# A helical minibinder on the sheet of a glyoxalase-like protein

The surface we are looking at is a stretch of β-sheet edged by loops, with aromatic and aliphatic side chains interspersed among charged ones. It belongs to a glyoxalase-like domain-containing protein from Actinomycetes, and our sequence may be just one domain of it. A 70-residue minibinder covers this surface with its second and third helices.

Here is the target: MATEPDQSAARRILLGHLVRTLGALPAAASLSLRHPRLPRARLHGGVTLGVDDDTEVFDIPYWIVGVTAAHLDAVARAWDGFGWATRRAPRPTTGAAYARTPDGCGLAVQSAVTGDLSLAGTTAPFPTGSLAGQRMPDHIAHPARPDRPAT

And here is the starting binder: SLLELLKEGSPESREKIEKEIFRISARALYKEGDPEKKLFYRQLRLILALNGGDPEVFKEIAKAVEEFEK

Modelled complex:
């Protein structure tokens, strides 16, 4: 067995993809479980889900703070530039784009009817029963303006 | 099922509804090869969040699921 749980490694990889995506947006942008203007629009801090009897994935959504729905295309273009397999989905009412990373993560950017933008990620599959490791952050600062971690 | 939870309209079902939406979304991508279904169900999650998880919106979500699954 490795020194870390497979889910823990999967979450770390996903976090890196979220940060890289955020880095393609204006420096004022950040990711947050909390909506900046609507306190009741809090997103859940992620869910581990069974895919098969022996595999699970972890999925987490964030609001993209400091952007508008017009930045959806900028995200999709960034993913294309990263070499991630990217596609736009037909909209039922709002825009969406999906990318697959080379290591098997899925990223989705979607606009809400309010004009808000959400960035969500799903890890690559990992074995059932892997320990979660580190909790995903409630807030992810832009890599050009990192928050200082509390000690 | 998701439709049964949504039609119940109970605030206590919100966490189950959210988990079921994520489950359907993950299976759509990894088992069914259907990224558009994944994105549709993720959109339902955003609607739920924007309405503060208000159970009155569950009926609107159920209607959207029924139309998508036609």
């Amino acid at each position: 067995m490795a020194t870390e749980p497979d889910q823990s490694a999967a979450r770390r990889i996903l976090l890196g993809h979220l940060v890289r995506t955020l880095g393609a947006l204006p420096a004022a942008a950040s990711l947050s479980l909390r909506h900046p203007r609507l306190p009741r629009a809090r997103l859940h801090g992620g869910v581990t889900l069974g895919v098969d009897d022996d595999t699970e994935v972890f999925d987490i959504p964030y609001w993209i703070v400091g952007v508008t729905a017009a930045h959806l295309d900028a995200v999709a273009r960034a993913w294309d530039g990263f070499g991630w397999a990217t596609r736009r989905a037909p909209r039922p009412t709002t825009g969406a784009a999906y990318a697959r990373t080379p290591d098997g993560c899925g990223l989705a950017v979607q606009s809400a009817v309010t004009g808000d933008l959400s960035l969500a990620g799903t890890t690559a599959p990992f074995p059932t029963g892997s320990l979660a490791g580190q909790r995903m952050p409630d807030h992810i600062a832009h890599p050009a303006r990192p928050d200082r971690p509390a000690t | 099922s998701l439709l049964e939870l949504l039609k119940e309209g109970s605030p206590e079902s919100r966490e189950k509804i959210e988990k079921e939406i994520f489950r359907i979304s993950a299976r759509a991508l990894y088992k069914e090869g259907d990224p558009e279904k994944k994105l549709f169900y993720r959109q339902l999650r955003l609607i739920l969040a924007l309405n503060g998880g208000d159970p009155e919106v569950f009926k609107e979500i159920a209607k959207a699921v029924e139309e998508f699954e036609k």

Every structure here is a model, and computation alone decides whether a change strengthens binding, weakens it or leaves it be. We compare each mutant with the reference, the best design so far, and keep its substitutions only if it comes out ahead.

## The turn between the helices and the sheet beneath

We begin with K38V and A49Q together, a mutant that runs level with the reference in silico. Binder K38, on helix 3, forms a salt bridge with target D59 and a hydrogen bond with T122. Valine gives up both and keeps only the contact with target Y98. Farther along, the glutamine reaches target L43, which alanine only grazes. Losses and gains may cancel, but we cannot separate them here. The starting design remains the reference.

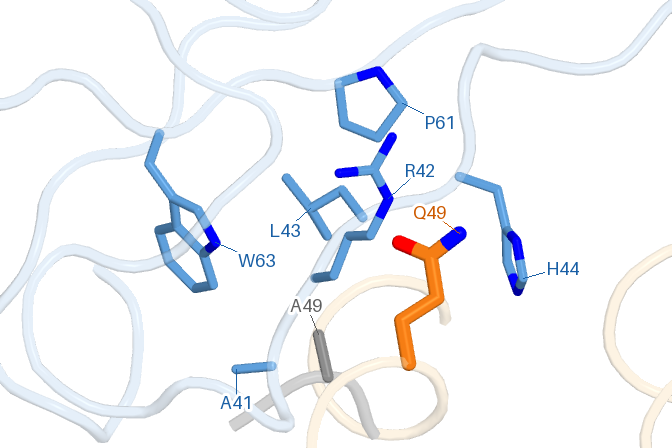
A49Q near target L43, H44 and W63, with the old side chain in gray, the new one in orange and target residues in blue. Throughout, dashed lines are the polar contacts of just the one model drawn; a bond that most other predictions lack is treated as absent in the text.

Next comes Y30W, which also makes no clear difference in silico. The binder's tyrosine lies against target V51, V57, T122 and P125 and hydrogen-bonds to the backbone of T123. Tryptophan loses that bond and the T122 contact, but reaches R100 and A124. The site seems to accept either ring, and tyrosine stays.

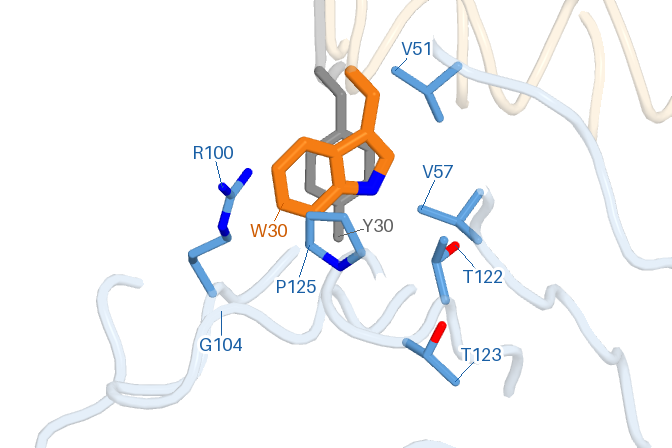
Y30W among target V51, V57, T123 and P125.

The double mutant L39A and L50A underperforms in silico. In the reference, binder L39 nestles among target A89, A96, Y98, A108 and Q110, while L50 rests on W63 and T114. The mutant has no reliable modelled pose. Shortening both leucines plausibly removes too much hydrophobic surface, though we cannot say which matters more.

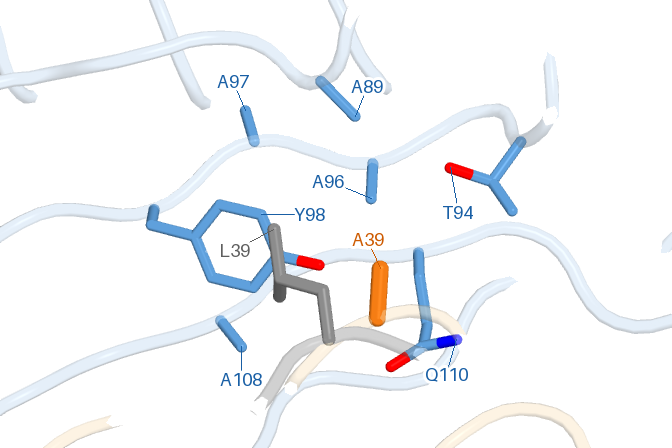
L39A beside target A89, A96, Y98 and A108.

Now take L29E with R45Q, a pair that outperforms the reference in silico. Binder L29 simply leans on target Y98. Glutamate preserves that contact and adds a hydrogen bond to the tyrosine. At binder position 45, both arginine and glutamine only skim the target. The new bond is an appealing explanation, but both changes also make the binder less positive, and neither is tested alone. We carry both forward.

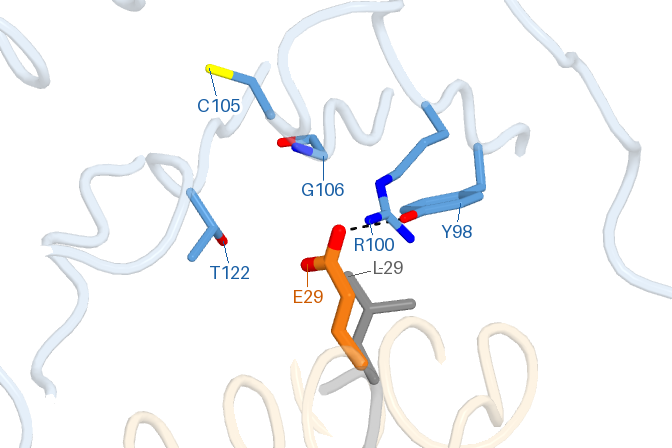
L29E next to target Y98 and R100.

## Along helix 3 and across to helix 2

With L46N, the binder underperforms in silico. Its leucine lies against target W63 and S118. Asparagine makes a hydrogen bond to S118 but leaves the tryptophan, and binder R42 loses its hydrogen bond to target T122. A polar bond is apparently poor payment for hydrophobic contact with an indole ring, so leucine stays.

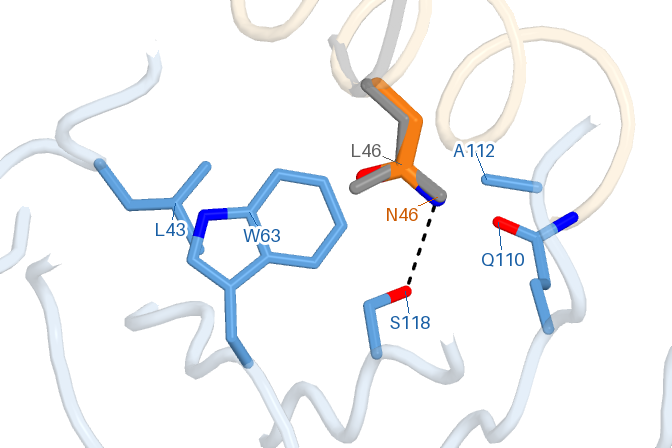
L46N between target W63 and S118.

K38V returns, this time alone, and outperforms the reference in silico. In this background the binder's lysine touches target Y98 and hydrogen-bonds to T122, with no salt bridge to D59. Valine keeps only the Y98 contact. Perhaps a compact nonpolar group is cheaper to bury here than a flexible, charged one. The earlier tie involved both A49Q and a lysine that still had its salt bridge, and either could account for the difference. V38 joins the reference.

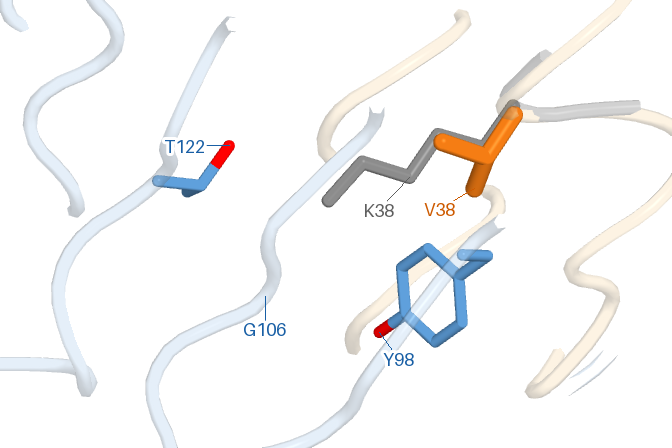
K38V beside target Y98, G106 and T122.

Combining F22H with L50A gives a mutant that underperforms in silico. Binder F22 covers target V47, L49, D59 and P61. Histidine still touches V47 and L49, and forms hydrogen bonds to H44 and D59. Meanwhile, alanine at binder position 50 loses W63 and only brushes T114. The cost could come from burying a polar ring, from shortening the leucine, or from both. Neither change is kept.

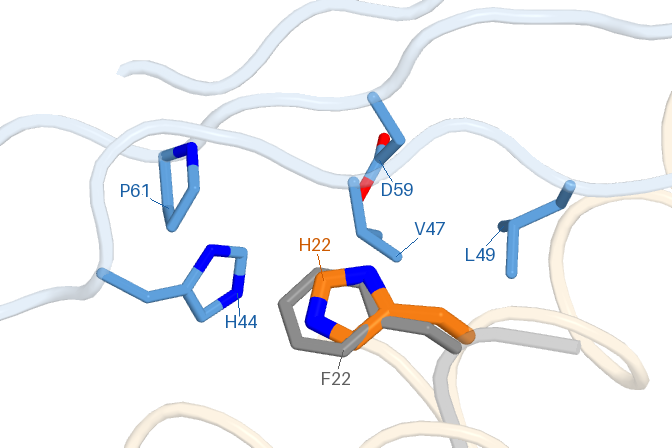
F22H near target H44, V47, L49 and D59.

A49S adds just a hydroxyl group, and it underperforms in silico. Both alanine and serine sit at the fringe of target R40, A41, L43 and W63, so the local contacts do not explain the result. Elsewhere, binder F22 loses target P61 and binder L39 loses target A89. Serine's weaker preference for helices might contribute. We keep alanine.

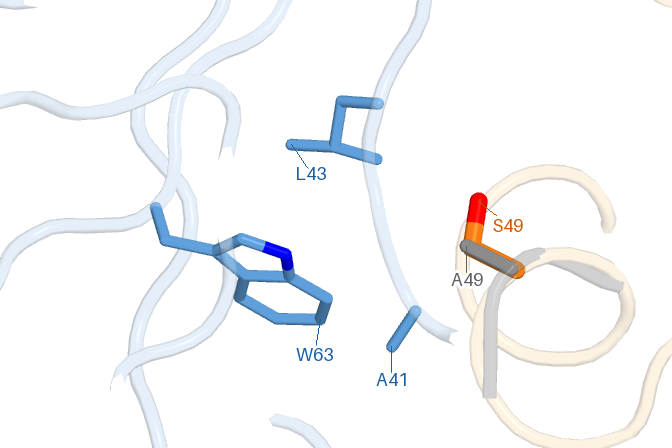
A49S facing target A41, L43 and W63.

For R23K, the computed result is a tie. Arginine and lysine alike make only glancing contact with target L49, and the positive charge is preserved. Binder Q43 loses a hydrogen bond to target T94 without evident cost. The reference is unchanged.

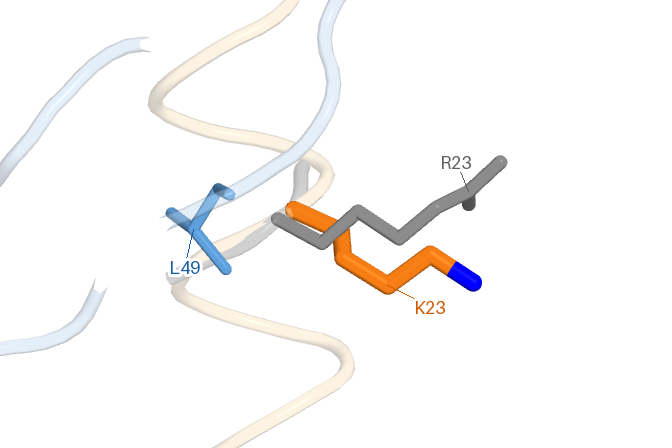
R23K near target L49.

## The middle of helix 3

Q43H together with A49L underperforms by a wide margin in silico. Binder Q43 hydrogen-bonds to target T94, Q110 and the backbone of S111, and histidine keeps none of this. The new leucine does engage target A41, L43 and W63, but binder L39 loses target Q110 and binder R42 loses target A120. Broken hydrogen bonds could be responsible, or the larger side chain could be nudging the helix out of place. We leave both behind.

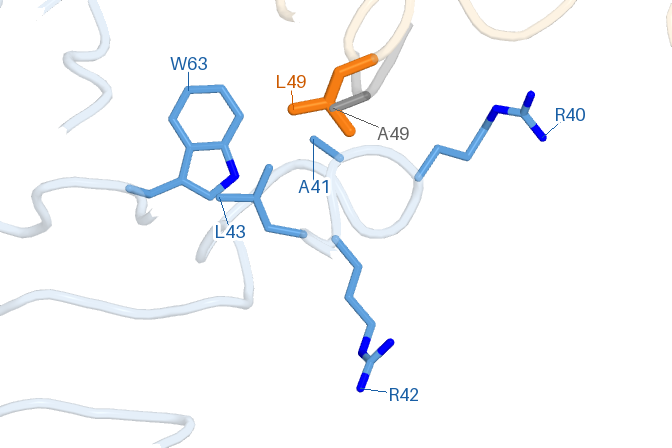
A49L against target A41, L43 and W63.

The single substitution R42T also falls far below the reference in silico. The binder's arginine stretches across target A120, forms a salt bridge with D59 and hydrogen-bonds to T122. With threonine, no dependable pose emerges. A short, neutral side chain presumably cannot supply either the reach or the charge, and arginine stays.

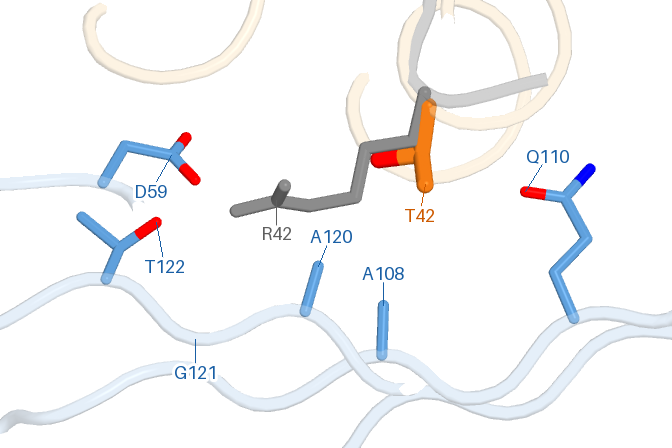
R42T near target D59, A120 and T122.

Pair R42E with L46R, and the mutant underperforms severely in silico. Again the modelled pose is too uncertain to read. On the reference structure, glutamate would put a negative charge near target D59, and arginine would bring a charge to where leucine meets target W63, A112 and S118. Either could be unfavorable, and neither is retained.

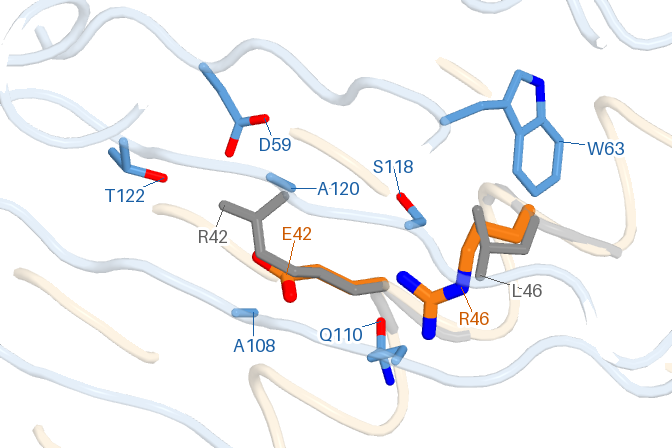
R42E and L46R, laid onto the earlier design's pose, near target D59, W63 and S118.

## Helix 2 and its neighbors on helix 3

F22A outperforms the reference in silico. Of the phenylalanine's partners, target V47, L49, D59 and P61, alanine retains only L49. Yet on the neighboring helix, binder Q45 gains a hydrogen bond to target H44, and binder A49 settles against target L43. Removing the ring may let helix 3 seat more comfortably, even though binder L39 loses target Q110. That would also fit the histidine mutant, which still had a ring here. A22 goes into the reference.

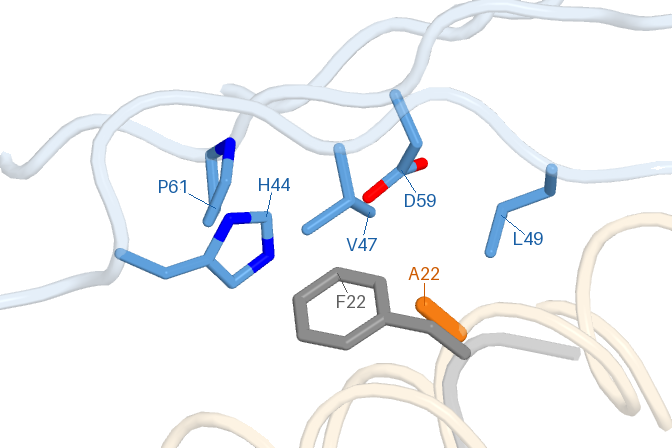
F22A beside target V47, L49, D59 and P61.

With S13N, the binder holds even in silico. Neither serine nor asparagine makes lasting contact with the target, as we might expect of an indifferent position. Binder E29 loses a backbone hydrogen bond to target R100 with no apparent penalty. Serine remains.

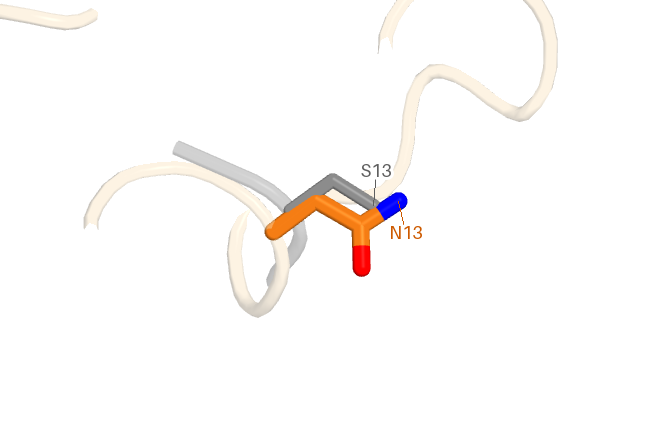
S13N on the binder, with no target residue close enough to be drawn.

R42M underperforms heavily in silico. Methionine touches target A108, but the arginine's salt bridge to D59, hydrogen bond to T122 and contact with A120 all disappear, as does the bond from binder Q45 to target H44. Taken with the threonine result, this suggests that length alone is insufficient and that the charged guanidinium group matters. We keep R42.

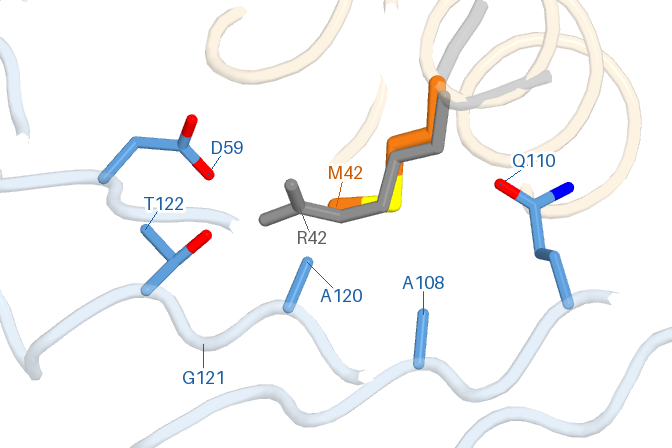
R42M among target D59, A108, A120 and T122.

The gentler swap L46M underperforms in silico. Methionine keeps the leucine's contacts with target W63, Q110, A112 and S118, and even adds S111. However, binder Q43 loses its bond to the S111 backbone, binder L50 loses target T114, and binder A22 loses target L49. Leucine's branched shape may fit with less disturbance to its neighbors, and it stays.

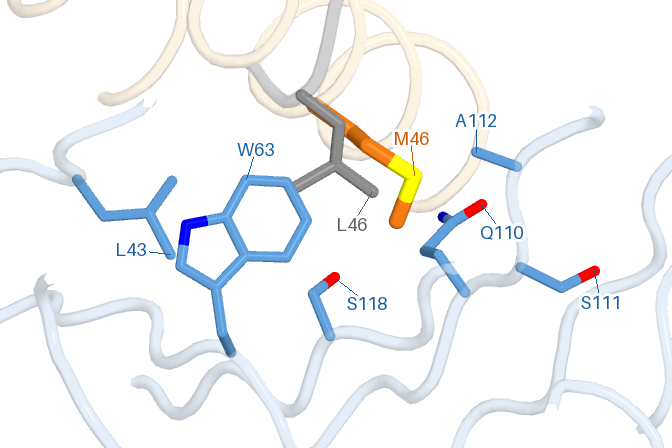
L46M against target W63, Q110, A112 and S118.

## The end of helix 2

E29F with Y30F performs on a par with the reference in silico. Binder E29 hydrogen-bonds to target Y98 and forms a salt bridge with R100. Phenylalanine trades these for packing against Y98, R100, C105 and G106, while keeping the backbone hydrogen bond to R100. At binder position 30, losing the hydroxyl removes bonds to the backbone of target G104 and T123, but the ring still meets V57, T122 and P125. Added packing may offset the lost polar bonds. The reference stands.

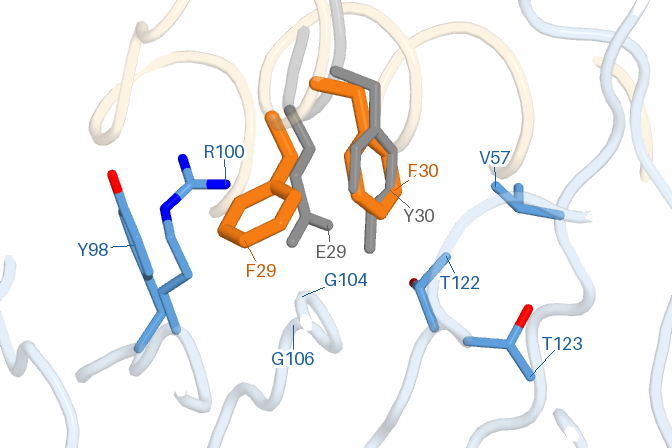
E29F and Y30F near target V57, Y98, R100 and T123.

## The interface as a whole

The best design carries F22A, L29E, K38V and R45Q. It far outperforms the starting binder in silico, and its interface is predicted with confidence.

Its sequence is: SLLELLKEGSPESREKIEKEIARISARAEYKEGDPEKVLFYRQLQLILALNGGDPEVFKEIAKAVEEFEK

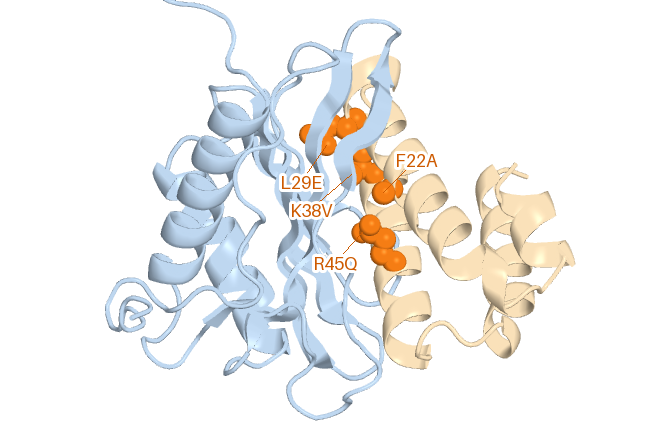
The final complex, with the target in pale blue, the binder in pale orange and side chains that differ from the start as orange spheres.

So what does this target want? The predictions most clearly favor arginine at binder position 42, reaching target D59 and T122, and leucine at 46, against target W63. They also support keeping L39 on the patch around target A96 and Y98, L50 on W63, and Q43 near the backbone of S111, although these binder residues are only ever changed in pairs.

Elsewhere, the models prefer compact side chains: alanine at binder positions 22 and 49, and valine at 38 against target Y98. Binder position 30 accommodates different aromatic rings over target V57 and P125. Glutamate at 29, adopted alongside glutamine at 45, suits target Y98 and R100, though phenylalanine there does about as well when paired with Y30F.

The predictions argue against neutralizing or reversing the charge at binder position 42, replacing the leucine at 46, or putting serine at 49. They also caution against adding bulk just to gain contacts: on this surface, predicted binding can improve when a side chain touches less and leaves room for its neighbors.